# Shaping a nanobody against a TfoX-like protein

The target is a TfoX-like protein from Alphaproteobacteria.

Target sequence: MAHTLSSLRNIGPSSAALLKEAGIETVADLREMGAADAYGRLKFMFPDRVSLNMLYALNGALADIPWRAITPEMRQVWRRQAGLED

Starting nanobody, numbered sequentially along the chain: QVQLQESGGGLVQPGGSLRLSCAASGRILSASVLGWFRQAPGKGREFVASIDWFNGGTDYTDSVKGRFTISRDNAKNTMYLQMNNLKPEDTATYYCARMRFTARGLVPANNNHWGQGTQVTVSS

Folding the sequences together gives this model.
Amino acid sequence: MAHTLSSLRNIGPSSAALLKEAGIETVADLREMGAADAYGRLKFMFPDRVSLNMLYALNGALADIPWRAITPEMRQVWRRQAGLED
Amino acid sequence: QVQLQESGGGLVQPGGSLRLSCAASGRILSASVLGWFRQAPGKGREFVASIDWFNGGTDYTDSVKGRFTISRDNAKNTMYLQMNNLKPEDTATYYCARMRFTARGLVPANNNHWGQGTQVTVSS
């Protein structure tokens, strides 16, 4: 059963709306696409509304990691996965 | 894991036309971008065209603008490349691939497995 995007932690109504506008409608779609690719698509489509915090929110949501538990080390790994660091 | 299979290549005279197909083995996610690449003998693989599966947006390398048209059929999970007014410079093996956005633009997805491709030969 596909769950709505807003059922994920770290994903609020405004983030869910951006994902849907980009063609990412369900948790299953987001999980199949992966956080790095979803972030890249969102940043391309909405460059003025999408920051690195979206990358971290998406990764945390898929891994069920709350904002307060996200470490600088996790953020660095996720930036590398998204092609934003060497 | 969705597999992509190219077909429709062949031998044609300059000025001729061919239509390439890229058939997916299963559902293509709405938010996907798919693209065509080509590789001539002794050269690297180069981008030809891409299509956004969700909104239908397209992009083309300059040398094919006005001659090539990329399209999709969501129901058949198939992408097409209509190639008109073919030139000897278009001779190459053509490949299709999933794409992803990076800081520097669209590139093939990291885990993309290139198939055998389909040969297009433009020769008098």

All structures and effects here come from computational prediction, and measured binding could differ.

## 1. F54Q and F101L

What happens when CDR2 and CDR3 each give up an aromatic ring?

Result: The modelled interaction gets weaker, so the starting design remains the incumbent. Gln54 trades packing on the target's Ala22 and Gly23 for hydrogen bonds to Arg41 and the Glu21 backbone. Leu101 keeps the target's Arg41 and Phe44 but loses Gly40. Reduced nonpolar contact may outweigh the new bonds, though either substitution could be responsible.

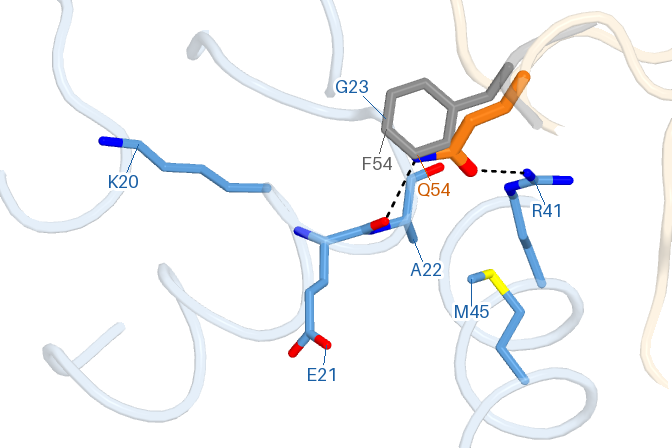
F54Q near the target's Glu21, Ala22, Gly23 and Arg41, with the old side chain gray, the new one orange and target residues blue. Only one of the repeated predictions is pictured each time, with dashes for its possible hydrogen bonds; only those that persist from model to model count as bonds in the text.

## 2. L29V

Does a shorter hydrophobic side chain suit this CDR1 position?

Result: L29V is predicted to strengthen binding and becomes the incumbent. Valine covers the same target residues as leucine: Asp29, Glu32 and Met33. Nearby, the binder's Val2 gains contact with Glu32 and its Ser30 with Gly23, although its Arg27 loses a salt bridge to Glu32. The compact side chain may let the loop settle more comfortably.

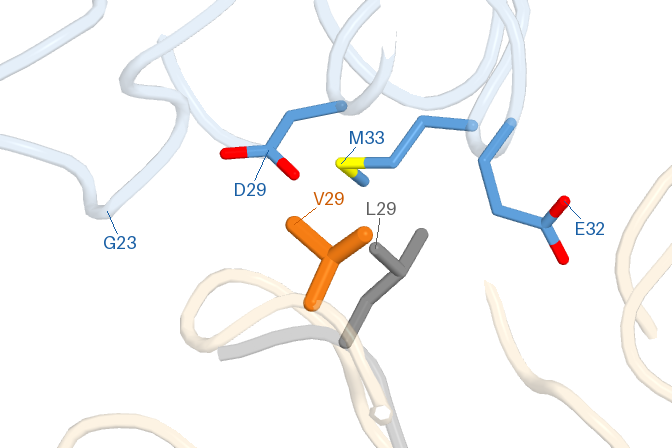
L29V beside the target's Asp29, Glu32 and Met33.

## 3. S30R and S32R

How does CDR1 fare with arginines in place of two serines?

Result: The pair is expected to help and is carried forward. Arg30 keeps serine's contact with the target's Gly23 and adds a salt bridge to Glu25. Where Ser32 only grazed the target, Arg32 pairs with Glu32 and Asp37 and lies against Met33. Long, positive side chains plausibly suit this acidic surface, though their separate shares are unknown.

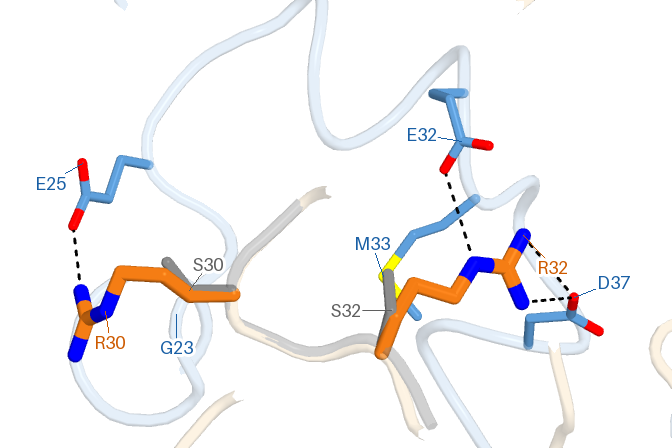
S30R and S32R with the target's Gly23, Glu25, Glu32, Met33 and Asp37.

## 4. A109V

What does a little more bulk do in CDR3?

Result: Predicted binding is about the same, and the incumbent stays. Valine, like alanine, only brushes the target's Asp37, so its extra carbons find little to do. The binder's Asn110 loses its hydrogen bond to the target's Gln81 backbone at no evident cost.

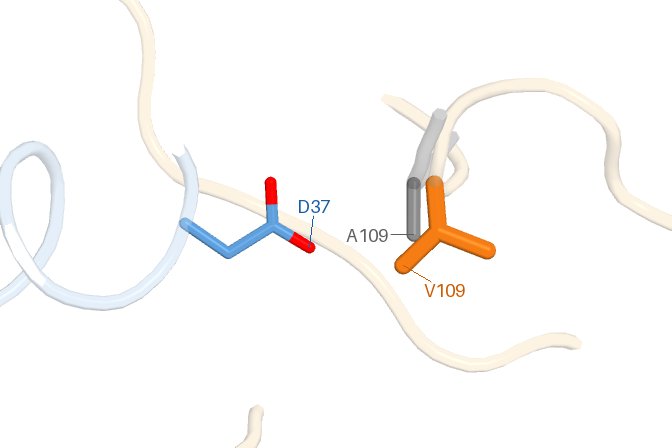
A109V next to the target's Asp37.

## 5. A109V and N110S

And if the neighboring asparagine also becomes serine?

Result: Again the modelled interaction hardly changes, and neither substitution is kept. Ser110 finds no lasting partner in place of the target's Gln81, while Val109 stays at the fringe of Asp37. This reinforces the impression that the Gln81 bond is dispensable.

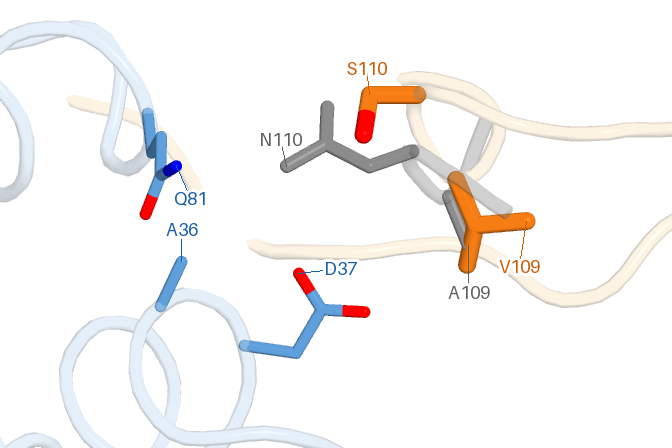
A109V and N110S with the target's Ala36, Asp37 and Gln81.

## 6. V33D and R104H

What follows from an acid in CDR1 and a histidine in CDR3?

Result: Binding is predicted to weaken sharply, and the incumbent stands. The variant cannot be placed reliably on the target. Previously, the binder's Val33 only skimmed the target's Arg41 and its Arg104 had no consistent partner, so contacts do not explain the loss. A charge replacing valine might disturb the loop.

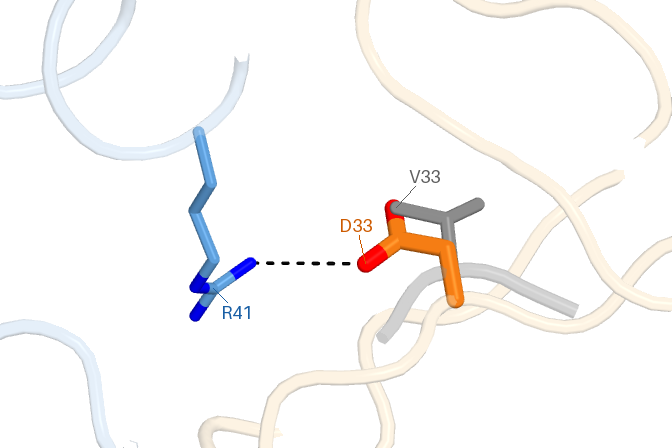
V33D near the target's Arg41.

## 7. R32Q and R100S

What if an arginine in CDR1 and another in CDR3 turn neutral?

Result: The expected effect is negligible, so the incumbent is retained. Gln32 stays against the target's Met33 but gives up the salt bridges to Glu32 and Asp37. Ser100 now hydrogen-bonds to Asp37, where arginine only packed, and the binder's Val2 regains Glu32. These contacts may compensate, suggesting that the acids can be served in several ways.

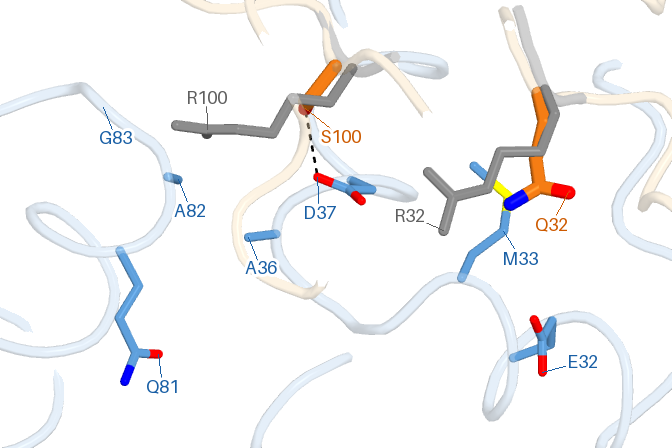
R32Q and R100S with the target's Glu32, Met33 and Asp37.

## 8. A31M

How does a long hydrophobic side chain behave in the middle of CDR1?

Result: A31M is expected to hurt badly and is dropped. Ala31 nestles among the target's Gly23, Ile24, Met33 and Arg41. Methionine keeps most of these and reaches Asp29, but the binder's Val29 loses Asp29 and Met33, and its Arg30 loses Gly23. The larger residue probably pushes its neighbors off the surface.

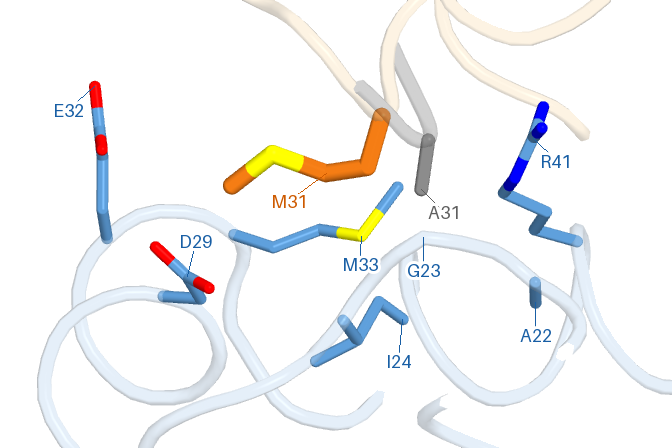
A31M among the target's Gly23, Ile24, Asp29, Met33 and Arg41.

## 9. F54I and N111I

What comes of placing isoleucine in both CDR2 and CDR3?

Result: The modelled interaction gets much weaker, leaving the incumbent in place. No dependable binding arrangement emerges. Phe54 had been lying across the target's Glu21, Ala22, Gly23 and Met45, while Asn111 had no regular contact. Isoleucine branches close to the backbone and might strain either loop, but the cause is unresolved.

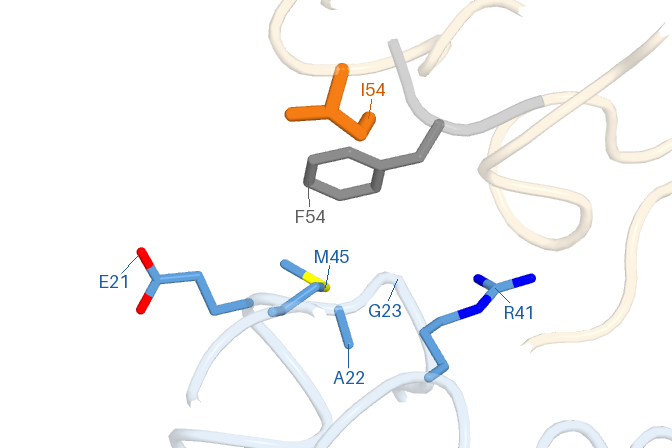
F54I with the target's Glu21, Ala22, Gly23 and Met45.

## 10. D52W and A103T

How do tryptophan in CDR2 and threonine in CDR3 perform together?

Result: A large drop in binding is predicted, and both are discarded. Trp52 rests on the target's Arg41 and Phe44 but forfeits aspartate's salt bridge to Arg41, and the binder's Ala31 loses its backbone bond to that arginine. Position 103 has no steady contact either way. Lost charge pairing and added bulk at position 52 are the likelier causes.

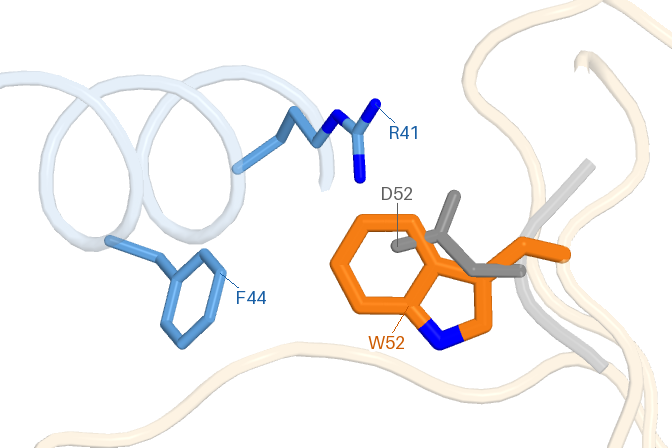
D52W beside the target's Arg41 and Phe44.

## 11. F54L and N110S

What about leucine in CDR2, paired with serine in CDR3?

Result: The modelled interaction gets stronger, making this variant the incumbent. Leu54 keeps the target's Ala22 and Met45, releases Glu21 and Gly23, and adds Arg41. Ser110 exchanges the Gln81 bond for hydrogen bonds to Asp37, and the binder's Asn111 reaches the backbone of the target's Glu32. N110S brought no gain in variant 5, so the benefit may depend on leucine's fit or on the combination.

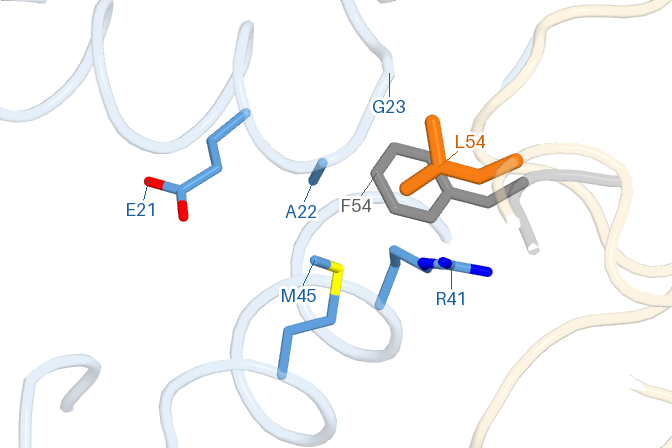
F54L with the target's Ala22, Arg41 and Met45.

## 12. L54M and F101K

What do two flexible side chains, methionine in CDR2 and lysine in CDR3, bring?

Result: They are expected to hurt severely and are not kept. The variant has no trustworthy placement, so its contacts are unknown. Phe101 had covered the target's Gly40, Arg41 and Phe44, and lysine would bring positive charge toward that arginine. This is a plausible cause, although replacing Leu54 may also matter.

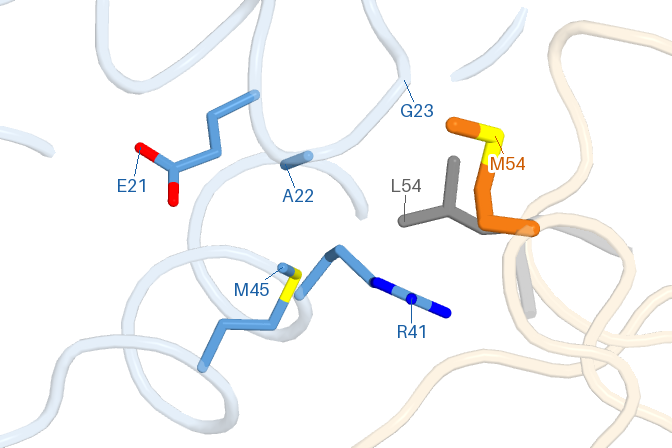
L54M, with the variant laid onto the earlier design's pose, near the target's Ala22, Arg41 and Met45.

## 13. R30K and F101A

What happens with lysine in CDR1 and alanine in CDR3?

Result: Predicted binding falls steeply, and the incumbent holds. The binder shifts, and neither new residue keeps a stable contact. Arg30 was by now only grazing the target, whereas Phe101 sat on Gly40, Arg41 and Phe44. The binder's Leu54 also loses Arg41 and Met45, suggesting that the ring helps hold the whole arrangement.

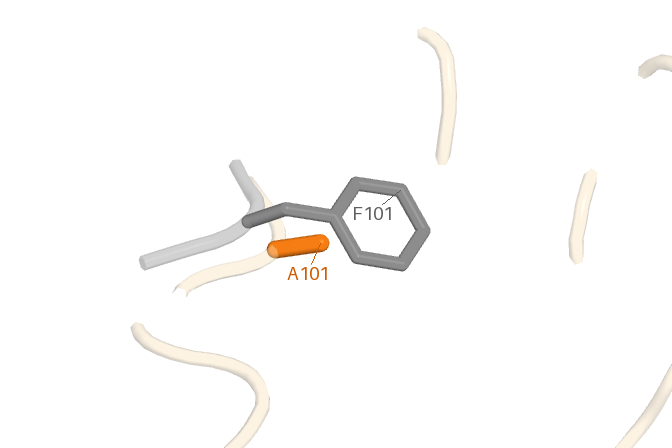
F101A, with the old binder laid onto the new pose and no target residue close enough to be drawn.

## 14. R27S and F101W

How does serine in CDR1 combine with a larger ring in CDR3?

Result: The modelled strength is essentially unchanged, so the incumbent continues. Trp101 covers the target's Gly40, Arg41 and Phe44 just as phenylalanine does, while Ser27 gives up the salt bridge to the target's Asp29. Either that bridge matters little or the larger ring offsets its loss.

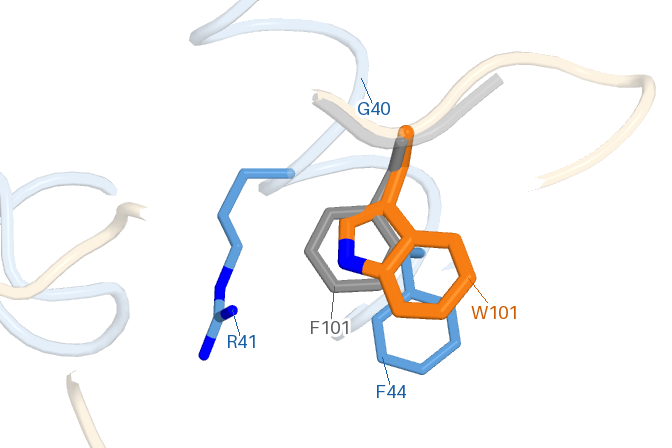
F101W with the target's Gly40, Arg41 and Phe44.

## 15. R30I and L54T

What do branched side chains, isoleucine in CDR1 and threonine in CDR2, change?

Result: This pair is predicted to weaken binding greatly and is set aside. Thr54 hydrogen-bonds to the target's Arg41 but lacks leucine's packing on Ala22, Arg41 and Met45. Ile30 settles against the target's Gly23, while the binder's Ala31 loses its backbone bond to that glycine. As in variant 1, a polar residue at 54 may be a poor exchange, though isoleucine could share the blame.

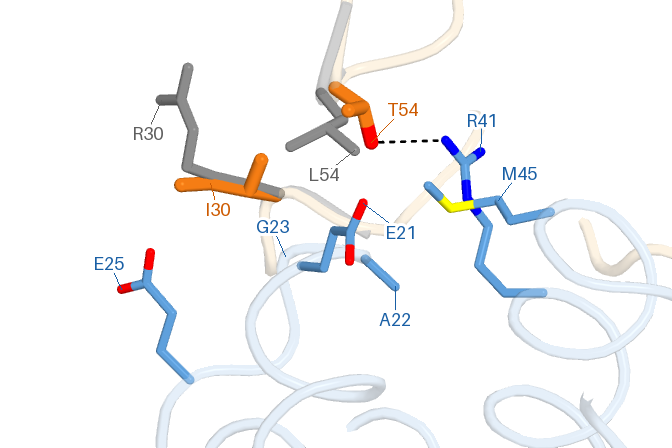
R30I and L54T with the target's Ala22, Gly23, Arg41 and Met45.

## 16. R32L and L106I

How does leucine fare in place of a CDR1 arginine, alongside a conservative change in CDR3?

Result: The modelled interaction gets weaker, and the incumbent remains. Leu32 retains the target's Met33 but cannot pair with Glu32 or Asp37, and the binder's Val29 loses its packing. Position 106 has no settled contact before or after. Since variant 7 tolerated losing the charge, Val29's displacement may matter as well.

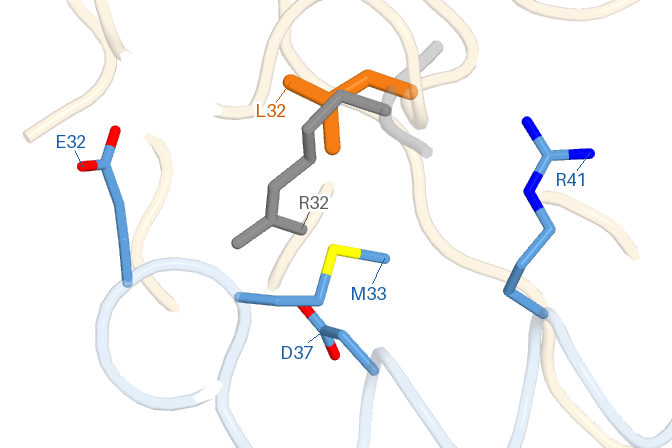
R32L with the target's Glu32, Met33 and Asp37.

## 17. A31D

What does a short acidic side chain do in the middle of CDR1?

Result: A31D is expected to hurt greatly and is rejected. The variant finds no convincing position on the target. Ala31 fits closely against the target's Ile24 and Met33, with its backbone bonded to Gly23 and Arg41. Aspartate would probably bury a charge there, and, like methionine, may simply be too large.

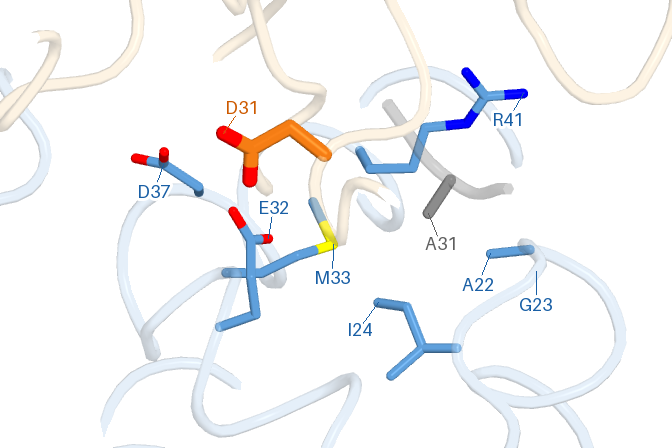
A31D, with the variant laid onto the earlier design's pose, near the target's Gly23, Ile24, Met33 and Arg41.

## 18. R32Y and R100N

What if the arginines changed in variant 7 become tyrosine and asparagine?

Result: Much weaker binding is predicted, so the incumbent stays. Tyr32 lies on the target's Met33 and hydrogen-bonds to Asp37, without arginine's salt bridges, and Asn100 scarcely reaches Asp37. The binder shifts, its Ile28 taking Val29's place on the target. The rigid ring may force a less favorable seating of CDR1, though neither substitution is isolated.

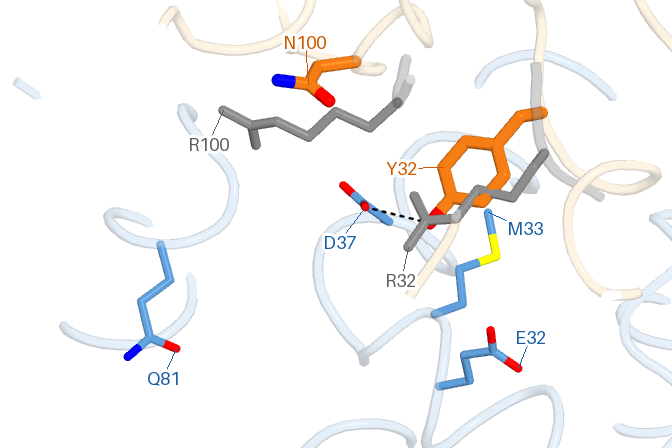
R32Y and R100N with the target's Glu32, Met33 and Asp37.

## 19. V29P and R98Y

What is the effect of proline in CDR1 with tyrosine in CDR3?

Result: The pair is expected to hurt, and neither is adopted. Pro29 preserves valine's contacts, but Tyr98 only brushes the target's Glu32, where arginine formed a salt bridge. The binder's Ser110 also loses its bonds to the target's Asp37. A disrupted polar network is a likely explanation, though proline's stiffness could contribute.

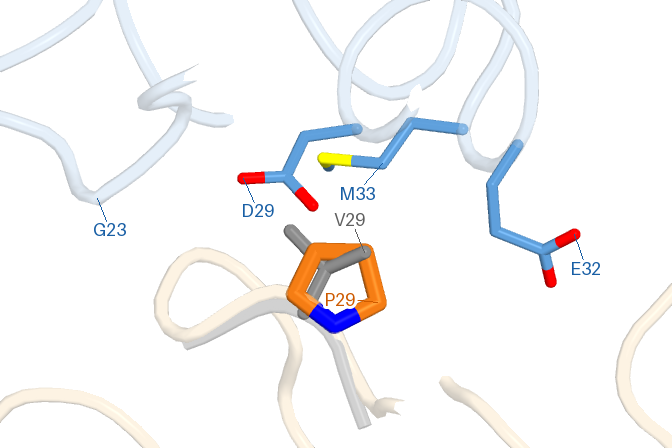
V29P with the target's Asp29, Glu32 and Met33.

## What this target wants from a binder

The best design is variant 11, carrying L29V, S30R, S32R, F54L and N110S. It is predicted to bind much more strongly than the start, with a confidently modelled interface.

Final sequence: QVQLQESGGGLVQPGGSLRLSCAASGRIVRARVLGWFRQAPGKGREFVASIDWLNGGTDYTDSVKGRFTISRDNAKNTMYLQMNNLKPEDTATYYCARMRFTARGLVPASNNHWGQGTQVTVSS

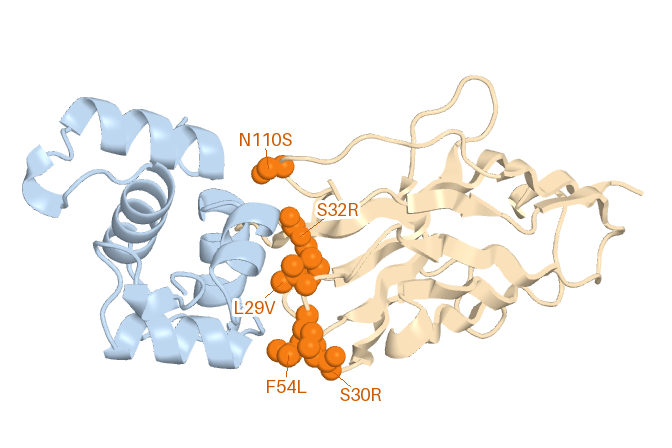
The final complex, with the target pale blue, the binder pale orange and side chains that differ from the start as orange spheres.

The predictions favor a compact CDR1: valine at 29 against the target's Asp29, Glu32 and Met33, and alanine at 31 against Ile24 and Met33. These are the clearest lessons, since both positions were changed alone.

Around the target's Arg41, they favor aspartate at 52 for charge pairing, leucine at 54 reaching Ala22 and Met45, and an aromatic ring at 101 against Phe44. The target's acidic Glu32 and Asp37 suit positive or hydrogen-bonding partners, here the binder's Arg32, Arg98 and Ser110, with some room for exchange.

The predictions argue against bulk or charge at 31. More tentatively, because these substitutions came in pairs, they disfavor polar residues at 54, leucine or tyrosine at 32, and losing the acid at 52 or the ring at 101.